Designing an antibody Fv against the organic hydroperoxide resistance transcriptional regulator

This site asks a binder to cover exposed hydrophobic side chains while also accommodating the charged and polar groups beside them. Isoleucine, tyrosine, leucine and proline share a surface of helices and loops with an aspartate, an arginine and lysines, and burying any such charge without a partner is costly. The target is the organic hydroperoxide resistance transcriptional regulator from Bacillota. All structures here are computed models, and the binding outcomes are predictions drawn from them rather than measurements.

Target sequence: MLNNELHFLLLKAFNHSNNLIIQQVYDLDLLPGQPKILEYLLEHDGTIAKNISRDHVLDKSTITSLLTRMEKQNLIVRKNQINDKRAYSIYLTEKGKESAQKVKQICGHVDDIAFKNISSEDKQQFLQTLNIIIKNLREENFQ

Starting Fv: VH: QVQLVQSGAEVKKPGASVKVSCKASGYTFTDYIMHWVRQAPGQGLEWMGYIYPKADVAKYNEKFRGKATMTSDTSASTAYMELSSLRSDDTAVYYCARLPEYEGDGDYWGQGTTVTVSS VL: DIVMTQSPSTLSASVGDRVTITCKASQDISDLLAWYQQKPGKAPKLLISDGDKLQSGVPSRFSGSGSGTEFTLTISSLQPDDFATYFCQQEYTTSVTFGQGTKLEIK

The predicted pose of the binder on its target:
């Protein structure tokens, strides 16, 4: 029964959540792929492309191309690290931070919809278990 | 080999509607925005809006809000643009286009669909 | 809306001439500007992306320059195949806009 299988439930949950998010962020003048990077940078301002690539499970060339476009659109800036001129730290601009905060608000609202009629205890248990599942899958991918 | 193939030319009377199709191949249809651009005879290019097929979300140039309706059918990898209440000044060539979204992307245009509105 | 203003609207030139077409944006668009060539009855063809990046298969006599608000397309030695209409287009916003076009005619 597909409705009791993890891979099918993840597919459906992602598609429904993502569709609701896209329907609410479309007027923010953002290209596809930009909202998730902006939201990530709210918590990881000053990170490097390697971390973004790892945490979004996207290859480095895709992340680099996305970041270059976002910098041209004045959503981020890249600065050389003081101790490594080959590495760039990535920061939100004022425009990028404003957009990222709106994205985070929308994503939070969609998460609230997803957890409607679910207790705080069940929510925390589910999120803890899901993080363990993600860790297991990530480790198998890197073997 | 990205390819955008549009529906054929249309001749319509004032007050009718028209629906132009744009079938995409050679890429993941839901991953990119599809733009619609018009060109009246002897005139320049004018952006009408876009459809993002992944969530069936459209954004319109305000000039065409209420006039144009942009939709998609992801199972057919096809975008649609419908014009309502046609007038003679809607006579134009209508293009679909996938424009760059990442650094280093190319662009791809449909061959154009001529819509002629005459009484 | 970002307004793109092209000049001239019409340009008469001879084979072998050096021609320059300019495009001004109503605000800073970084280098997110494309140049297109369009011949009658055909879809626009991309020549230059990102202000100065020549597309594959486009002759090296075409070049682009500029960033911010002012951009130029240059054809160093005009050939018979180059008589067409040229458009600039900004891609800084998802609501893209085009210049009004420059018709390049044989003198």
């Amino acid at each position: 029964m597909l409705n009791n299988e993890l891979h099918f439930l993840l597919l459906k949950a992602f598609n429904h959540s993502n569709n609701l998010i896209i329907q609410q962020v479309y007027d923010l003048d953002l290209l596809p792929g930009q909202p998730k990077i902006l939201e990530y940078l709210l918590e990881h301002d000053g990170t490097i492309a390697k971390n973004i690539s790892r945490d979004h499970v996207l290859d480095k060339s895709t992340i680099t191309s996305l970041l270059t476009r976002m910098e041209k659109q004045n959503l981020i800036v890249r600065k050389n690290q003081i101790n490594d001129k080959r590495a760039y730290s990535i920061y939100l601009t004022e425009k990028g931070k404003e957009s990222a905060q709106k994205v985070k608000q929308i994503c939070g609202h969609v998460d609230d919809i997803a957890f409607k009629n679910i207790s705080s205890e069940d929510k925390q248990q589910f999120l803890q278990t899901l993080n363990i599942i993600i860790k297991n899958l990530r480790e198998e991918n890197f073997q | 080999q990205v390819q955008l193939v549009q529906s054929g030319a249309e001749v319509k009377k004032p007050g009718a509607s028209v629906k132009v199709s744009c079938k995409a191949s050679g890429y993941t249809f839901t991953d990119y925005i599809m733009h619609w651009v018009r060109q009246a005879p002897g005139q320049g290019l004018e952006w009408m809006g876009y459809i993002y097929p992944k969530a069936d979300v459209a954004k319109y140039n305000e000039k065409f809000r209420g006039k144009a309706t942009m939709t998609s059918d992801t199972s057919a990898s096809t975008a649609y643009m419908e014009l309502s209440s046609l007038r003679s000044d809607d006579t134009a060539v209508y293009y679909c286009a996938r424009l760059p979204e990442y650094e280093g992307d190319g662009d791809y245009w449909g061959q154009g669909t001529t819509v002629t509105v005459s009484s | 809306d970002i307004v793109m203003t092209q000049s001239p609207s019409t340009l008469s030139a001879s084979v072998g001439d050096r021609v320059t077409i300019t495009c001004k944006a109503s605000q800073d668009i970084s280098d997110l500007l494309a140049w297109y060539q369009q011949k009658p009855g055909k879809a626009p063809k991309l020549l230059i992306s990102d202000g100065d990046k020549l597309q594959s298969g486009v002759p090296s006599r075409f070049s682009g320059s500029g960033s911010g608000t002012e951009f130029t397309l240059t054809i160093s030695s005009l050939q018979p195949d180059d008589f067409a209409t040229y458009f600039c287009q900004q891609e800084y916003t998802t609501s893209v806009t085009f210049g009004q076009g420059t018709k390049l005619e044989i003198k």

Numbering is sequential along each chain, not an antibody scheme, and binder residues are marked heavy or light. At the start, heavy CDR-H2 lies over target Ile22, Tyr26 and Pro32, CDR-H3 reaches target Ser65 and Leu66, and the light chain meets target Asp29, Arg69, Lys72 and Gln73. Each trial edits the best design so far, called the template.

1. Light Leu32Phe and light Tyr92Asp come together. Light Leu32, in CDR-L1, rests against target Arg69 and Lys72, while light Tyr92, in CDR-L3, lies against target Gln73 and hydrogen bonds to it. Predicted affinity falls far below the template's, and both edits are dropped. The variant cannot be placed reliably on the target, so there are no new contacts to read. A bulky ring may crowd the basic side chains, or aspartate may give up useful surface, but the pair does not separate these possibilities.

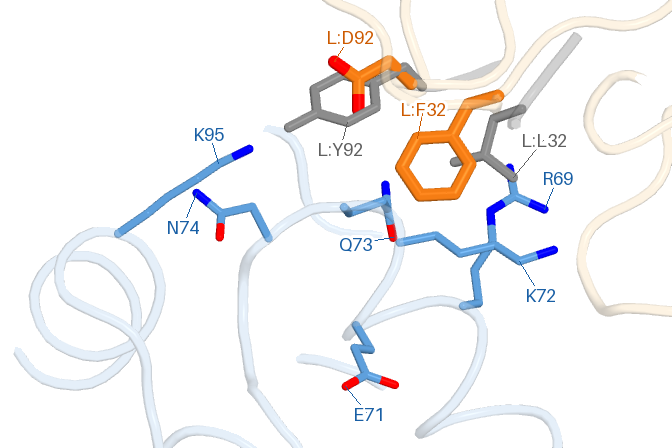
Light Leu32Phe and Tyr92Asp overlaid on the template's pose, with old side chains gray, new ones orange, and target Arg69, Lys72, Gln73 and their neighbors blue. In every panel, a dashed line is a polar contact in that particular model; a bond that most other predictions lack is treated as absent in the text.

2. Light Glu91Arg reverses a charge in CDR-L3, where the glutamate has a backbone hydrogen bond to target Arg69. Given this edit, the model expects improved binding, and the variant becomes the template. Arginine keeps that bond, and the contact changes appear in CDR-H3. Heavy Tyr102 gains contact with target Leu31 and Arg69 and a hydrogen bond to the backbone of target Pro32. Meanwhile, heavy Pro100 loses its bond to target Arg69, and heavy Glu103 eases away from target Ser65 and Thr68. The benefit is plausibly indirect, through better seating of heavy Tyr102.

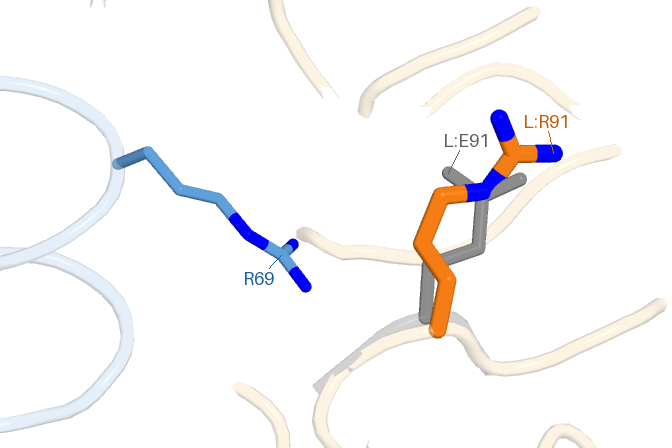
Light Glu91Arg beside target Arg69.

3. Light Thr94Ser removes a methyl group in CDR-L3. The threonine hydrogen bonds to target Asp29 through both backbone and side chain, and touches target Leu31. The binder is predicted to be looser than the template, so threonine stays. Serine retains the side-chain bond but loses the backbone bond and the leucine contact, and heavy Lys54 leaves target Ile22. The branched threonine probably both supplies nonpolar surface and steadies the loop.

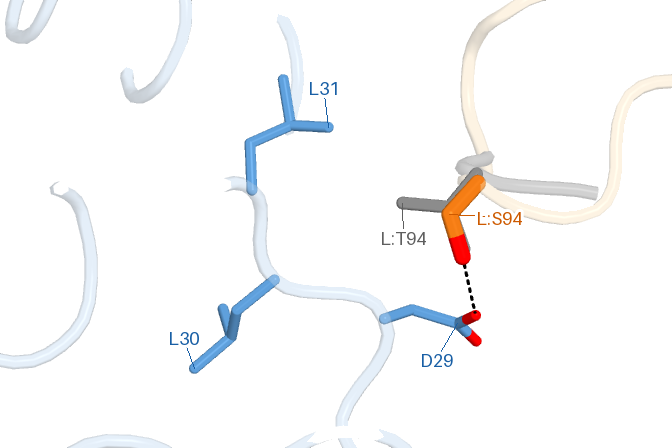
Light Thr94Ser with target Asp29, Leu30 and Leu31.

4. Heavy Glu103Leu replaces a CDR-H3 acid that now only grazes target Ser65 and Thr68. In this model, the edit appears to leave the Fv worse at binding, and it is set aside. Leucine contacts target Thr68 and makes a backbone hydrogen bond to target Ser65, while light Tyr92 regains one to target Gln73. However, heavy Glu101 and Tyr102 both lose target Leu31, and heavy Lys54 loses target Ile22. The gains seem not to repay that lost hydrophobic coverage, and removing an acid near a basic surface may also cost something.

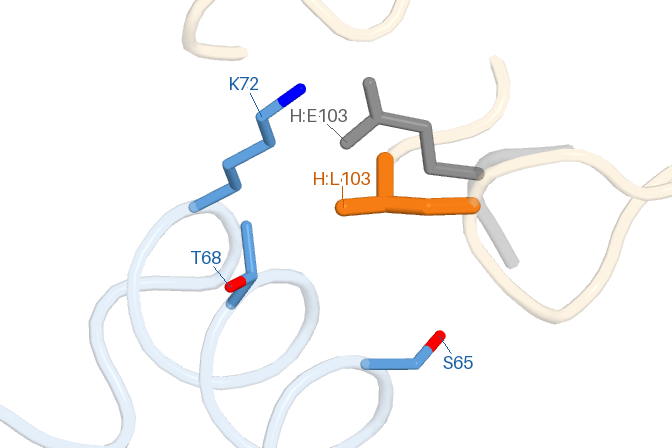
Heavy Glu103Leu with target Ser65, Thr68 and Lys72.

5. Heavy Lys54Gln neutralizes a CDR-H2 residue that leans on target Ile22. Predicted affinity shows no real departure from the template, which keeps its lysine. Glutamine holds the isoleucine contact and adds a hydrogen bond to target Asn18. A surface hydrogen bond often just replaces one with water, which could explain the small effect. The positive charge here appears dispensable.

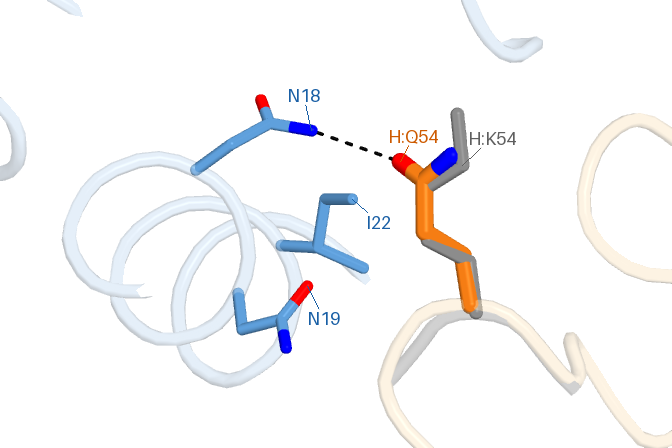
Heavy Lys54Gln near target Asn18, Asn19 and Ile22.

6. Heavy Lys59Tyr puts an aromatic ring where a CDR-H2 lysine forms a salt bridge with target Asp29. With this edit, the model expects diminished binding, so the template stands. Tyrosine lies against target Tyr26 and has no charge to offer the aspartate. A flexible cation probably suits this acidic loop better than a rigid ring, though the trial does not show that the bridge itself is essential.

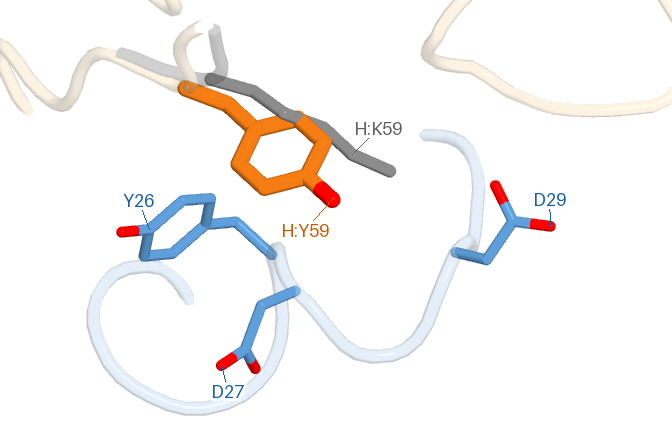
Heavy Lys59Tyr with target Tyr26, Asp27 and Asp29.

7. Light Tyr92Ser keeps a hydroxyl but removes the ring. In the template, the tyrosine covers target Gln73 and hydrogen bonds to its backbone and to target Lys95. The prediction is a likely weaker binder, and the edit is discarded. Serine makes only glancing contact with target Asp29, Arg69 and Gln73. The ring presumably matters both as a contact surface and as a spacer that carries the hydroxyl to its partners.

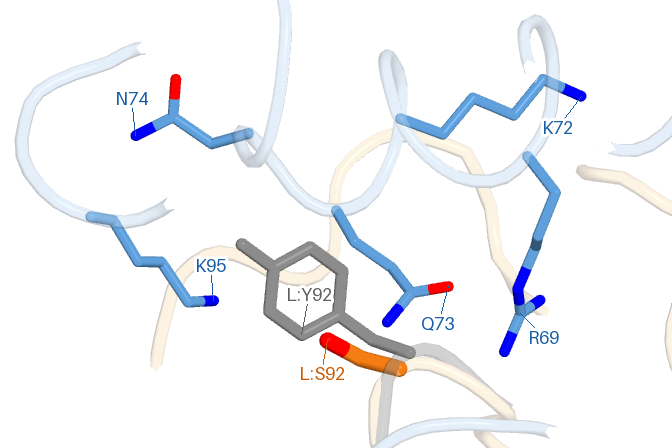
Light Tyr92Ser among target Arg69, Lys72, Gln73, Asn74 and Lys95.

8. Heavy Tyr52Met exchanges a CDR-H2 ring, seated against target Ile22 and Pro32, for a flexible nonpolar chain. In the model, the Fv appears no better or worse at binding, and tyrosine is retained. Methionine merely brushes target Ile22, Tyr26 and Leu30, and the salt bridge from heavy Lys59 to target Asp29 disappears. These thinner contacts do not explain the unchanged outcome.

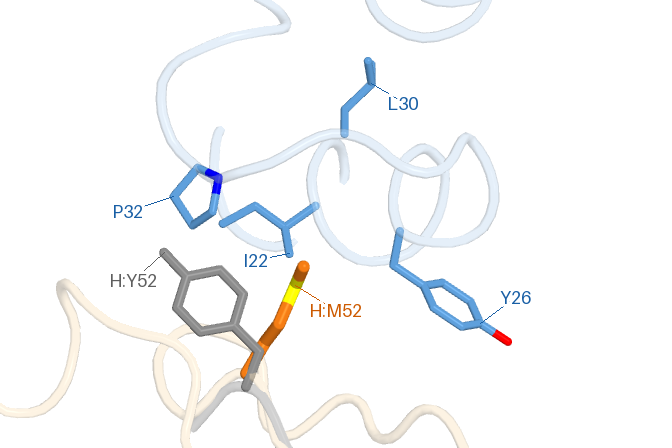
Heavy Tyr52Met with target Ile22, Tyr26, Leu30 and Pro32.

9. Light Arg91Glu restores the starting residue and is paired with light Thr94Ser. The arginine has a backbone hydrogen bond to target Arg69, and the threonine engages target Asp29 and Leu31. Computed affinity declines steeply from the template, and neither edit is kept. No dependable bound arrangement emerges. Trials 2 and 3 disfavor each of these residues separately, so their costs may compound within the same loop.

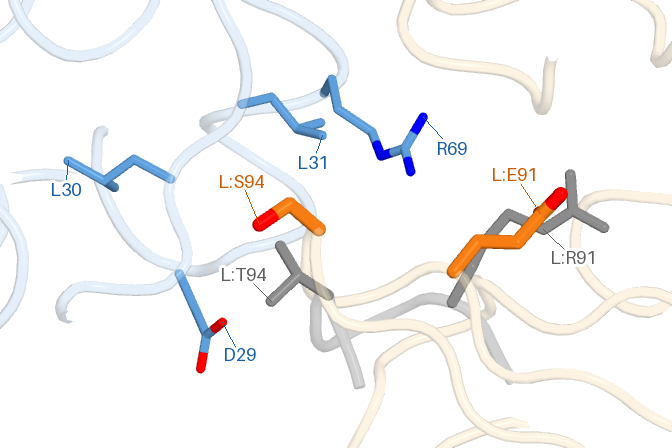
Light Arg91Glu and Thr94Ser with target Asp29, Leu30, Leu31 and Arg69.

10. Light Thr94His brings a larger polar side chain to the position that bonds to target Asp29 and touches target Leu31. Given histidine, the model expects greatly diminished binding, and the template is unchanged. The ring meets target Leu30 and Leu31, but the hydrogen bonds to the aspartate vanish. Heavy Ile33 also loses target Pro32, and heavy Lys54 loses target Ile22. Together with the serine result, this suggests a closely fitted spot that wants both threonine's hydroxyl and its compact branched shape.

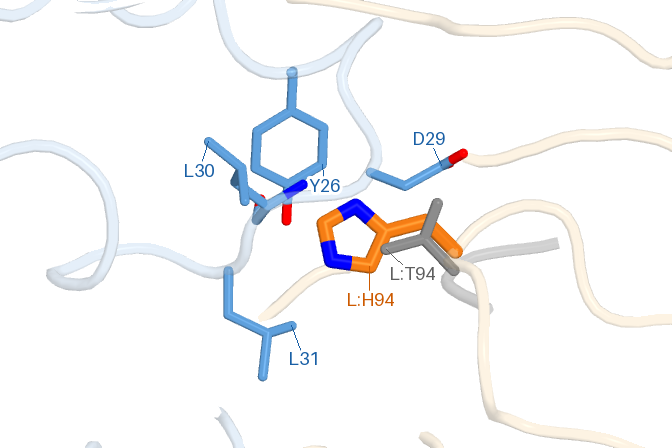
Light Thr94His with target Tyr26, Asp29, Leu30 and Leu31.

11. Light Leu32Phe is combined with light Tyr92Val. The leucine sits against target Arg69 and Lys72, and the tyrosine reaches target Gln73 and Lys95. This binder is predicted to be much looser than the template, so both original residues stay. Its placement is too uncertain to assign contacts. Phenylalanine is shared with trial 1, but so is loss of the tyrosine, which is unfavorable alone in trial 7. The phenylalanine therefore cannot be singled out.

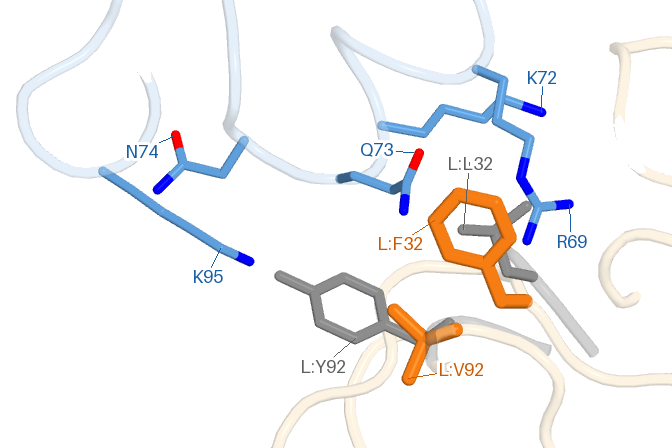
Light Leu32Phe and Tyr92Val with target Arg69, Lys72, Gln73, Asn74 and Lys95.

12. Heavy Pro100Glu alters a CDR-H3 residue that has no persistent target contact in the template. In this model, the edit appears to make the Fv better at binding, and it is carried forward. Glutamate only skims target Arg69, so direct contacts explain little. Longer-range attraction to that arginine, or relief of proline's backbone constraint, could contribute.

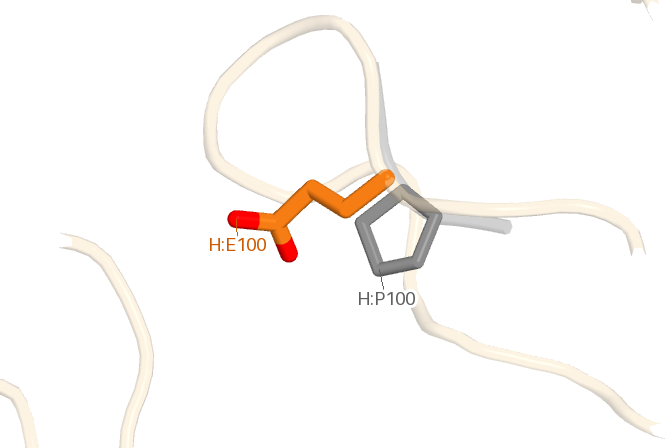
Heavy Pro100Glu, with no target residue near enough to be drawn.

13. Heavy Lys54Gly and heavy Val57Ala shrink two CDR-H2 residues. The lysine touches target Ile22, and the valine touches target Gln23 and Tyr26. Predicted affinity improves, and both edits join the template. Glycine makes no lasting contact, while alanine lies against target Ile22 and Tyr26. Heavy Tyr50 now hydrogen bonds to the backbone of target Tyr26, and heavy Tyr52 contacts that residue and bonds to the backbone of target Leu30. Heavy Lys59 loses its salt bridge, and light Lys53 is no longer close to the like-charged target Lys72. Less bulk may let the loop settle closer, but neither edit can be credited alone.

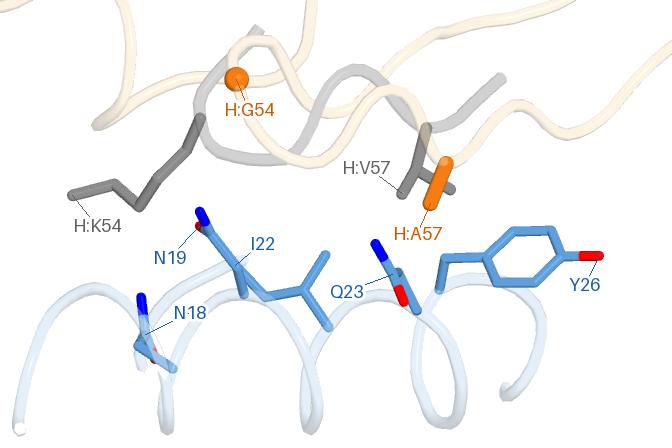
Heavy Lys54Gly and Val57Ala with target Asn18, Asn19, Ile22, Gln23 and Tyr26.

14. Light Asp50Glu lengthens a CDR-L2 acid that forms a salt bridge with target Lys72. The binder is predicted to be on par with the template, which keeps aspartate. Glutamate makes the same bridge, probably because the flexible lysine can accommodate either length.

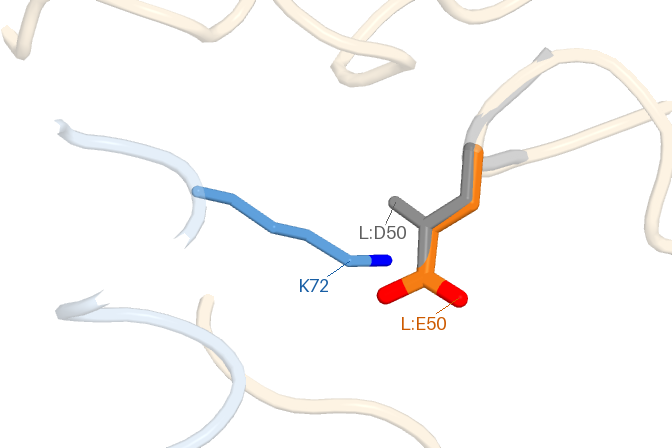
Light Asp50Glu beside target Lys72.

The best design is the template from trial 13, carrying light Glu91Arg and heavy Lys54Gly, Val57Ala and Pro100Glu. Its interface is modeled with confidence, and it is predicted to bind far better than the starting Fv.

Final Fv: VH: QVQLVQSGAEVKKPGASVKVSCKASGYTFTDYIMHWVRQAPGQGLEWMGYIYPGADAAKYNEKFRGKATMTSDTSASTAYMELSSLRSDDTAVYYCARLEEYEGDGDYWGQGTTVTVSS VL: DIVMTQSPSTLSASVGDRVTITCKASQDISDLLAWYQQKPGKAPKLLISDGDKLQSGVPSRFSGSGSGTEFTLTISSLQPDDFATYFCQQRYTTSVTFGQGTKLEIK

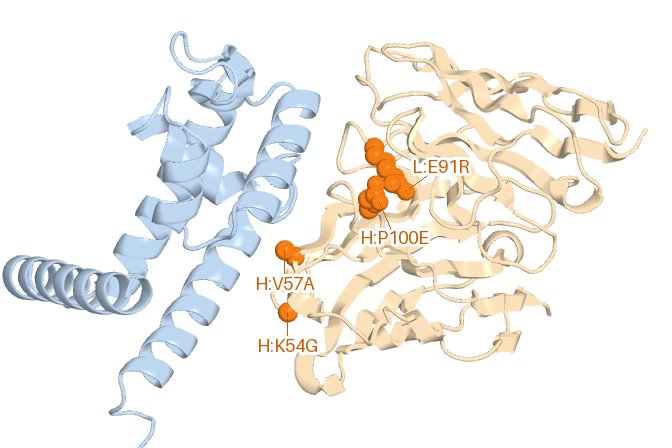
The whole final complex, with the target pale blue, the binder pale orange and side chains that differ from the start as orange spheres.

On the light chain, the predictions favor threonine at 94 against target Asp29 and Leu31, tyrosine at 92 against target Gln73, and arginine over glutamate at 91. Light Asp31 and Asp50 pair with target Lys72, with either acid serving at 50, while light Leu32 covers target Arg69 and Lys72.

On the heavy chain, the favored design covers target Leu31 and Pro32 with Ile33, Glu101 and Tyr102, although those positions are never edited. Glutamate is preferred to proline at heavy 100 and to leucine at heavy 103. Small residues at heavy 54 and 57, taken together, accompany hydrogen bonds from heavy Tyr50 and Tyr52 to the target backbone.

The predictions argue against serine or histidine at light 94, tyrosine at heavy 59, and removing the ring at light 92, with or without phenylalanine at light 32. They also favor judging an edit across the whole interface, since a new local contact can come with losses on the hydrophobic patch.